The target is a bacterial protein with a cupin type-2 domain, a barrel-like fold built from β-strands. Its site is a largely hydrophobic stretch of strands, bordered by loops. The binder is a 63-residue minibinder that lays two helices across it. All structures and binding outcomes here come from computation, and none has been measured.

Target sequence: MKFENLFAPANTPTTDEVFEKLLSTSHFTLERIISTGQATPPGEWYNQEQDEWVILLSGSAGLLFEAQDTIQVLRPGDYVHIPAHLRHRVEWTDSSQPPVWLALHYKKTSPDN

Starting binder sequence: EELLDEAEALAISLIAGLEAIRPNFSPEDADLLREAFERIAEQLRRYARRRRRRRRRRRRRRR

The predicted pose of the binder on its target:
């Protein structure tokens, strides 16, 4: 795995988040994500099979977990562990200082017998 | 607060975050992730140094 600059933007603006896979094994995937004002569509929630660990490297974003009333604001250095099957959504991402995220998706040992 | 101080704090947060979830990974995968995170931390420091150098050129009149 080799990359020169985590913060190099795409040459052209896009309407979608930019995903770059940095490292992957059968048990995890590490990605860099660049957001430019995108938010989870109204009424939609992420509900993932794998745990996610994510840290914000630049910019800011608002994250909302199901059953919470308060948007959690992330700034550079803030990280969160999102357990598998915990529904969440991105309420907003900073359009003036686009966030760069580092996201790790992984499967942990199942607690079920 | 200096840009390098922010980059170092971010690198510390990155490593701390990894350590919190490390038990979920095999030793081999944990080593791969640590190596990747250390390279990312160096990129953060390079980025902060480049930003500071550019800002210093624009702000030399303050010296």
């Amino acid at each position: 795995m080799k990359f020169e600059n985590l913060f190099a933007p795409a040459n052209t603006p896009t309407t979608d988040e930019v995903f770059e896979k940095l490292l992957s094994t059968s048990h995890f995937t590490l990605e860099r994500i660049i957001s430019t004002g995108q938010a989870t569509p109204p009424g939609e929630w992420y509900n993932q099979e794998q745990d996610e660990w994510v840290i914000l490297l630049s910019g800011s974003a608002g994250l909302l977990f199901e059953a919470q009333d308060t948007i959690q604001v992330l700034r550079p250095g803030d990280y969160v562990h999102i357990p598998a099957h915990l529904r969440h959504r991105v309420e907003w991402t900073d359009s003036s200082q686009p966030p760069v995220w580092l996201a790790l998706h992984y499967k942990k040992t199942s607690p079920d017998n | 607060e200096e840009l390098l101080d922010e980059a170092e704090a971010l690198a510390i947060s990155l490593i701390a975050g990894l350590e919190a979830i490390r038990p979920n990974f095999s030793p081999e995968d944990a080593d791969l992730l640590r190596e990747a995170f250390e390279r990312i931390a160096e990129q953060l420091r390079r980025y902060a140094r480049r930003r500071r150098r550019r800002r210093r050129r624009r702000r030399r009149r303050r010296r």

Each round alters the parent, meaning the best design so far, and is compared with it. Substitutions are always in the binder.

What would you expect N24K, D29Y and F37P to do to binding?

Result: Probably weaken it greatly, and no reliable bound structure emerges. The parent's F37 rests on target L30, W53 and L102. Proline removes that ring and tends to break helices, so it is a natural suspect, though K24 may also be repelled by target K108.

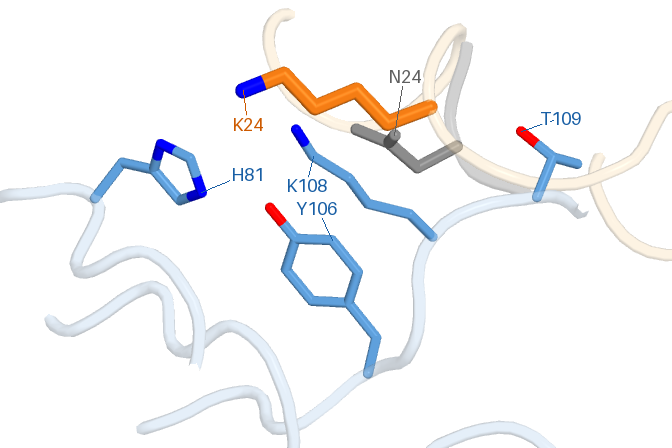
N24K is shown near target Y106, K108 and T109, with the old side chain gray, the new one orange and target residues blue. The close-ups each come from a single predicted structure, whose polar contacts are dashed; the text goes by what most predictions agree on, which may be fewer bonds.

True or false: N24L, F37D, I40F and R50K together weaken predicted binding.

Result: True, severely, and the binder cannot be placed with confidence. Both F37 and I40 of helix 2 meet target L102. Aspartate would put a charge in this greasy patch, and F40 may crowd it.

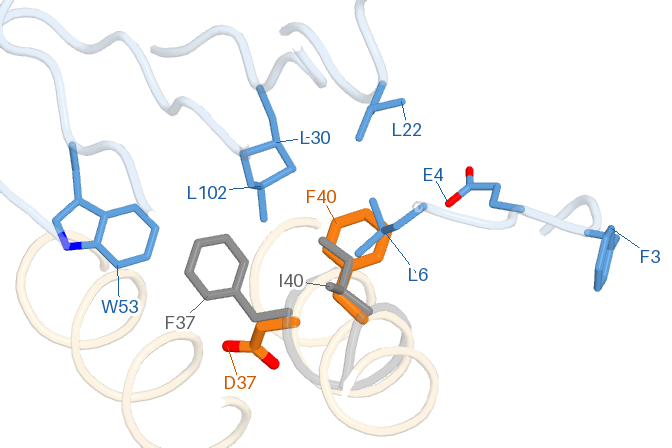
I40F and F37D are shown with target F3, L6, L30, W53 and L102.

Is complex formation favoured or disfavoured by L14H, L18Y and I21E?

Result: Disfavoured, in the prediction. On helix 1, H14 trades leucine's packing on target W53 and I55 for contacts with G77 and Y79, while Y18 reaches target W53 and L104. But E21 gives up isoleucine's hold on target W53 and Y106, and the binder shifts. A charge probably suits this aromatic surface poorly.

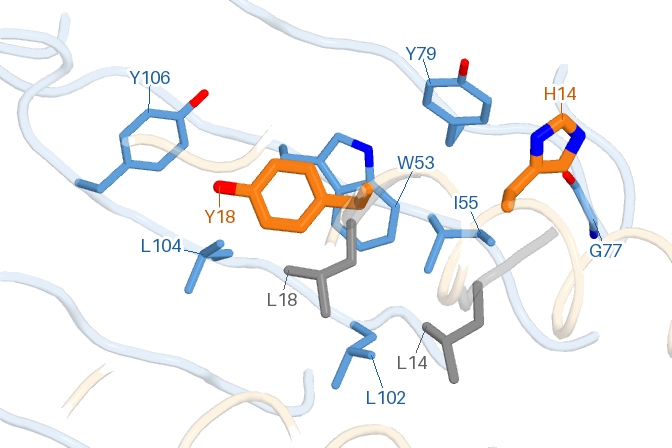
L14H and L18Y are shown with target W53, I55, G77, Y79 and L104.

How would you expect A16M and I40V to affect binding, if at all?

Result: Probably very little. Position 16 only grazes target Y79 either way. V40 loses target F3 but keeps L6 and L102, so a smaller hydrophobic side chain seems sufficient.

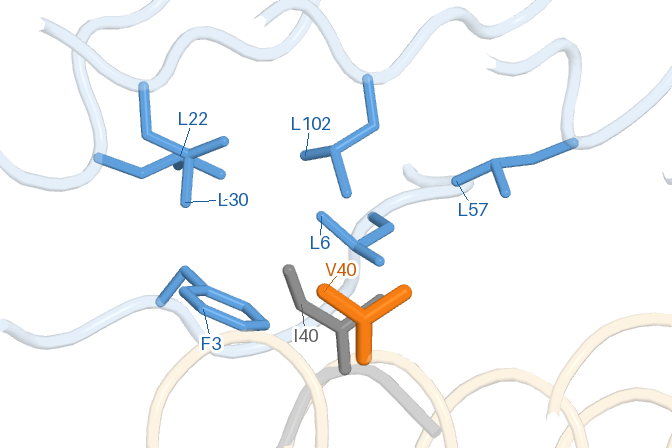
I40V is shown with target F3, L6 and L102.

True or false: L10Y, S13I, G17F and N24F make a weaker binder.

Result: True, it is predicted to be weaker. Y10 adds a hydrogen bond to the backbone of target L57, and F17 and F24 both lie against target W53. However, the bonds from S13 to target G77 and from the G17 backbone to target W53 disappear, and binder F37 loses W53. The added bulk may displace better contacts.

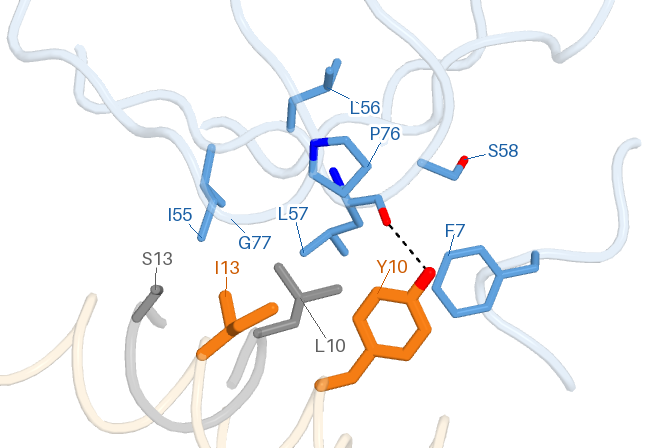
L10Y and S13I are shown with target F7, I55, L57 and G77.

Do L44V and A48Y favour or disfavour the complex?

Result: They are predicted to favour it, and this design becomes the parent. V44 keeps leucine's contact with target F7. Y48 hydrogen-bonds to the backbone of target L57, which alanine cannot reach, and may anchor helix 2. Binder N24 and Q43 also gain bonds to the target backbone.

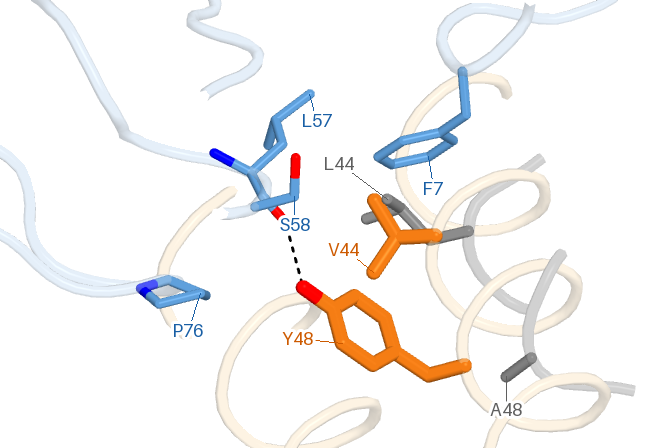
L44V and A48Y are shown with target F7, L57 and S58.

What would you expect from L10T, I21L and D29E?

Result: Probably stronger binding, and all three are carried forward. T10 swaps leucine's packing for a hydrogen bond to the backbone of target G77. L21 spreads from target W53 onto L104 and Y106. E29, longer than aspartate, keeps target F28 and bonds to H27. Any of these could help.

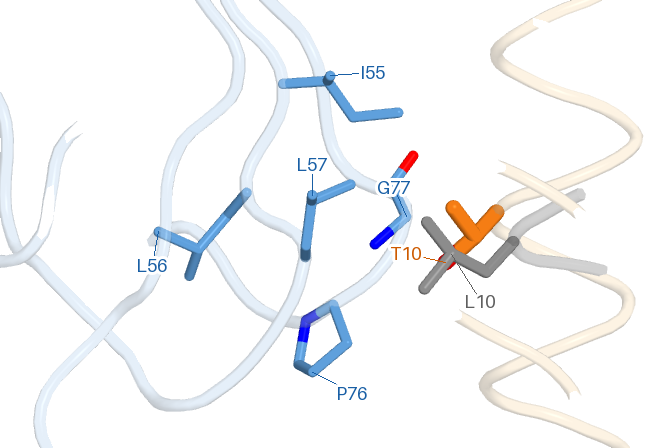
L10T is shown with target L57, P76 and G77.

True or false: F25R, E29N and R39Y weaken the modelled interaction.

Result: True, drastically, leaving no trustworthy complex. In the parent, F25 in the loop between the helices nestles against target H27, F28, L104 and Y106, a likely poor home for arginine. E29's bond to target H27 and R39's contact with target F3 are also at stake.

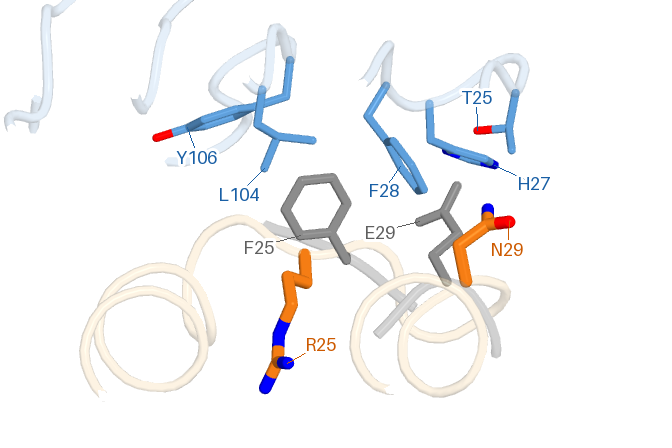
E29N and F25R are shown with target H27, F28, L104 and Y106.

Is the complex favoured or disfavoured by A9R, E35R and R56A?

Result: Neither, as predicted binding hardly moves. Like alanine, R9 only brushes target P76 and G77. R35 just grazes target M1, and position 56 makes no lasting contact.

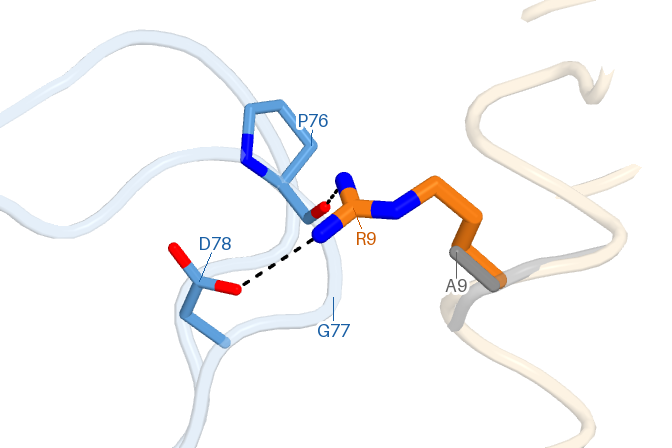
A9R is shown with target P76, G77 and D78.

What do you expect A16T and F25Q to do to binding strength?

Result: Probably reduce it. Position 16 stays marginal, whereas Q25 only skims target F28 and Y106, where phenylalanine packed closely. Losing the ring is the likelier cause.

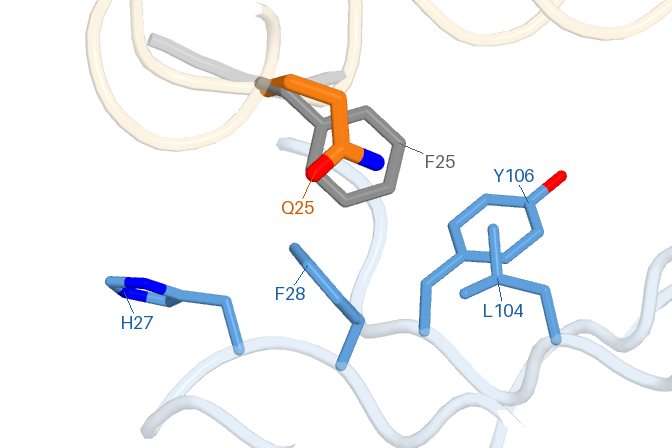
F25Q is shown with target H27, F28, L104 and Y106.

True or false: N24L, F37M, Q43N and R51Y loosen binding.

Result: True, according to the prediction. L24 loses asparagine's hydrogen bonds to target T109, and M37 keeps target W53 and L102 but loses L30. N43 still bonds to the target backbone, while Y51 loses arginine's faint contact with target Q97. The losses at 24 and 37 offer a plausible explanation.

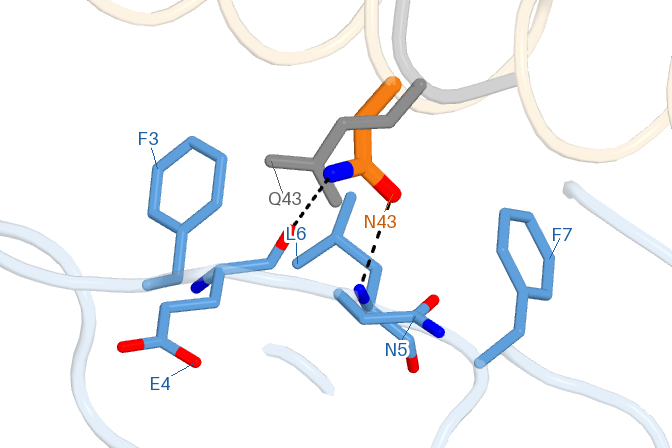
Q43N is shown with target F3, E4, N5 and L6.

Is complex formation favoured or disfavoured by A16I, E35R, A36M and I40V?

Result: Favoured in the model, giving a new parent. Alanine at 36 scarcely reaches the target, but M36 extends to target M1, F3, L22, L23 and L30. V40 adds target L57, while positions 16 and 35 remain peripheral. Methionine filling hydrophobic space is the likeliest reason, though it is never tested alone.

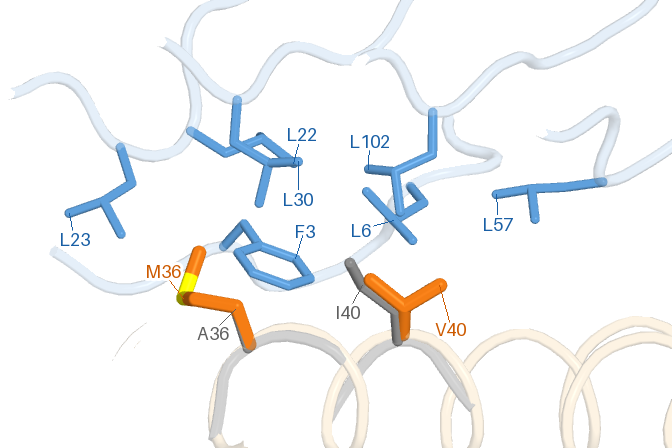
I40V and A36M are shown with target F3, L6, L22, L23, L30 and L102.

What change in binding, if any, would you expect from A7G, A41I and Y47E?

Result: Probably next to none. Positions 7 and 41 make no lasting target contact. E47 loses tyrosine's contact with target S58 but still lies against F7, so the ring appears dispensable.

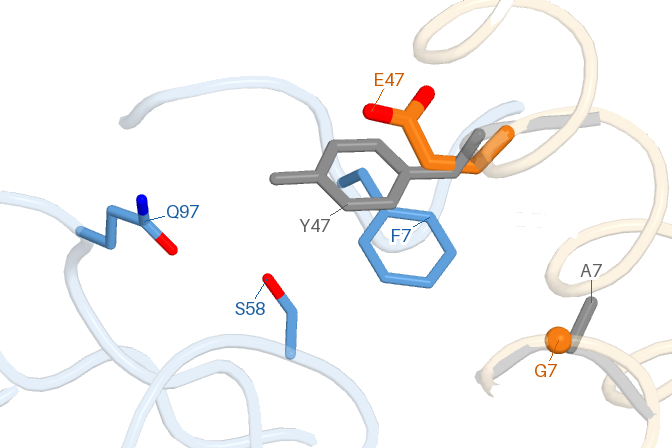
Y47E and A7G are shown with target F7, S58 and Q97.

True or false: L21F, Q43I and V44F give a weaker binder.

Result: True, it is predicted to be far weaker, with no dependable placement. Isoleucine's side chain cannot replace Q43's hydrogen bonds to the backbone of target F3, E4 and L6. The new rings may also be too large where L21 meets target W53 and V44 meets target F7 and L57.

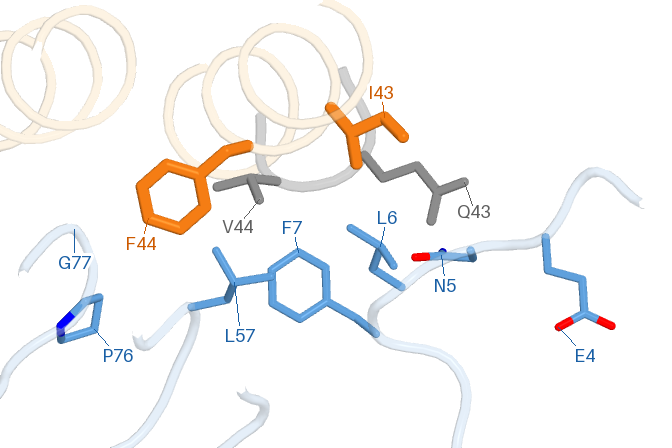
Q43I and V44F are shown with target E4, L6, F7 and L57.

Would E29D, Y48R and R51Y favour or disfavour the complex?

Result: They are predicted to disfavour it. Each removes a hydrogen bond, from position 29 to target H27, from 48 to the backbone of target L57, and from 51 to target Q97. The binder shifts, suggesting that these bonds help position helix 2.

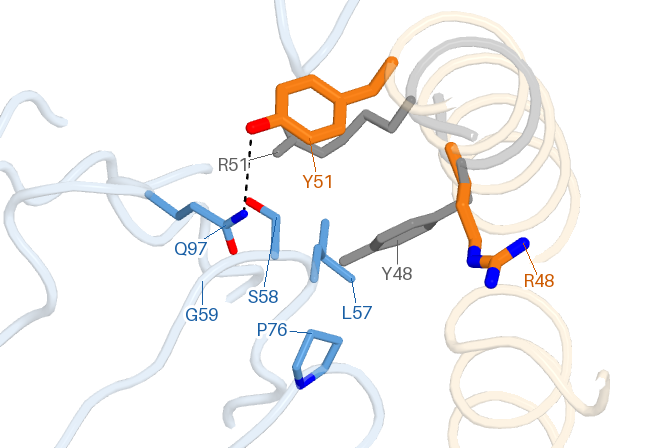
Y48R and R51Y are shown with target L57, P76 and Q97.

What would you expect A9R and R39E to do?

Result: Probably nothing much to binding. R9 now bonds to the backbone of target P76 and forms a salt bridge with target D78, but the nearby positive charge of target R75 may offset this. E39 rests on target F3 as arginine does.

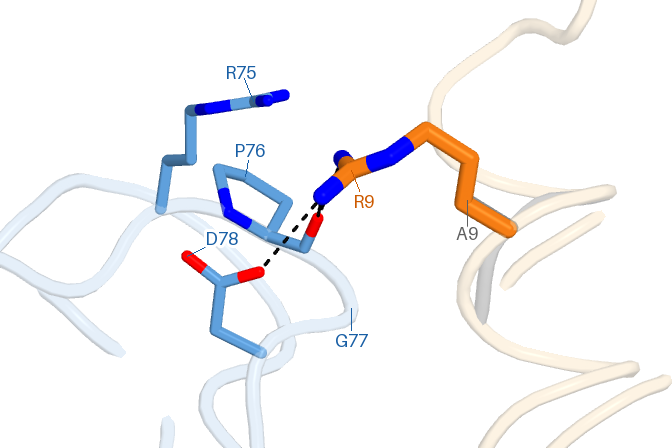
A9R is shown with target R75, P76 and D78.

True or false: E2N, E6I and A9R weaken binding.

Result: False, predicted binding strengthens, and this becomes the parent. I6 replaces glutamate against target P76, R9 bonds to that residue's backbone, and N2 stays clear of the target. Binder T10 and S13 gain packing on target G77. Since earlier rounds with A9R bring no gain, the better hydrophobic match of I6 may matter.

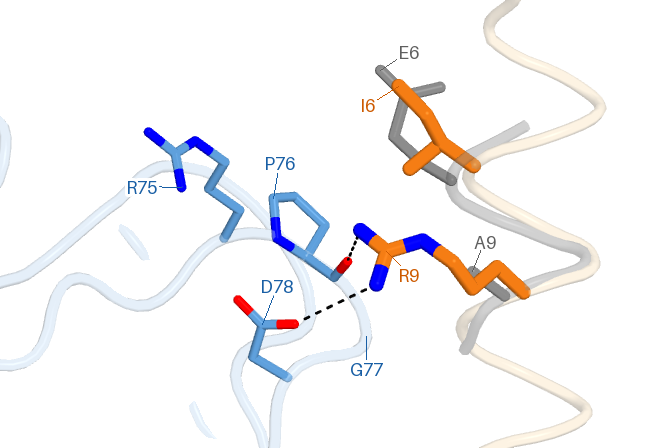
A9R and E6I are shown with target R75, P76, G77 and D78.

Is the complex favoured or disfavoured by F25R, F37H and R39M?

Result: Strongly disfavoured in the prediction, which finds no convincing bound arrangement. The parent's F25 sits on target F28, L104 and Y106, and its F37 on target W53 and L102. Making both more polar probably undermines the hydrophobic core of the interface.

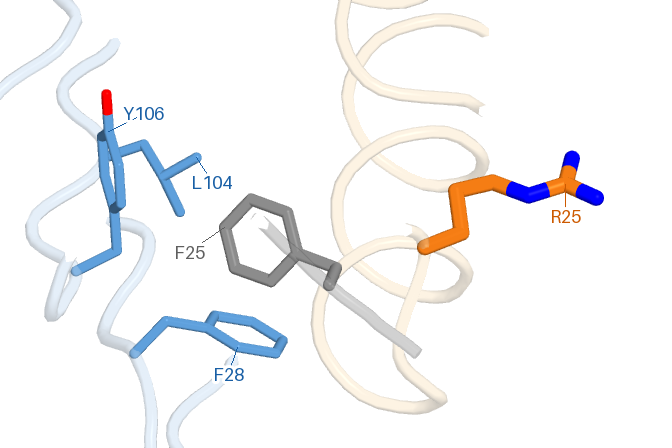
F25R is shown with target F28, L104 and Y106, the variant laid onto the earlier design's pose.

What would you expect I16M, R39M and V44F to do to binding?

Result: Probably weaken it greatly. M16 remains marginal, and M39 keeps target F3 and adds K2. F44 still touches target F7 and L57, but binder Y48 loses its bond to L57 and binder T10 its packing there. The larger ring may wedge its neighbours away, although it is not tested separately.

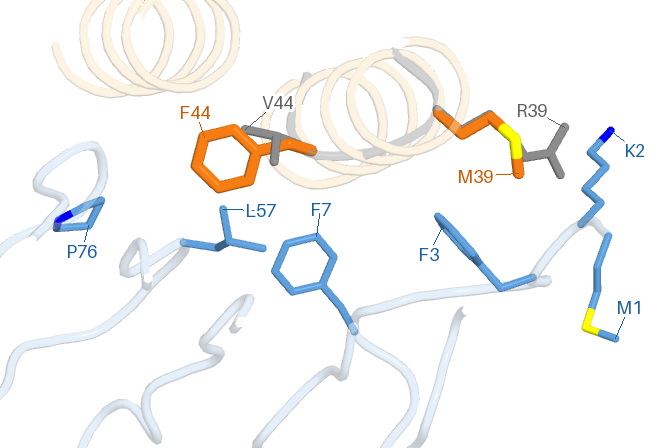
V44F and R39M are shown with target K2, F3, F7 and L57.

The best design overall comes from the round with E2N, E6I and A9R. It also carries L10T, A16I, I21L, D29E, E35R, A36M, I40V, L44V and A48Y. Its interface is modelled with confidence, and it is predicted to bind far better than the start.

Final binder sequence: ENLLDIAERTAISLIIGLEALRPNFSPEEADLLRRMFERVAEQVRRYYRRRRRRRRRRRRRRR

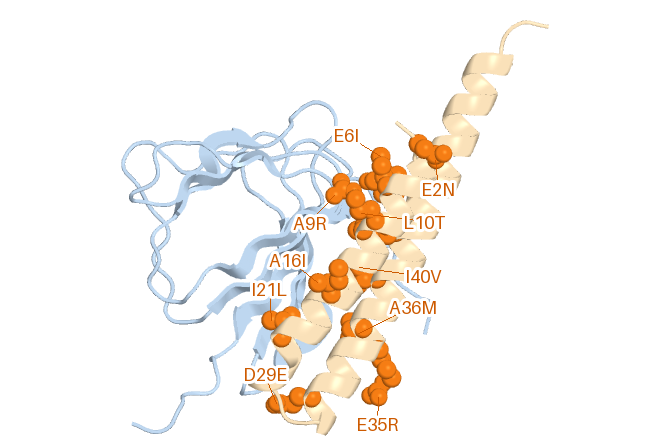
The final complex is shown with the target pale blue, the binder pale orange and side chains that differ from the start as orange spheres.

For this target, the predictions favour a hydrophobic centre. Binder F25 and F37 supply rings against target F28, W53, L102, L104 and Y106, supported by L21 and L33. M36 reaches target L22 and L30, valines at 40 and 44 fit beside target L6, F7 and L57, and I6 covers target P76.

Around that centre, the predictions favour side chains that hydrogen-bond to the target's backbone: binder T10 and S13 to G77, N24 to T109, Q43 to E4 and L6, and Y48 to L57. Glutamate at binder position 29 appears to suit target H27, while positions 16, 35 and 47 seem more forgiving. The changes to avoid, bearing in mind that all are tested in combination, are polar or charged residues at 21, 25 and 37, proline at 37, phenylalanine at 44, and swaps that remove the surrounding hydrogen bonds.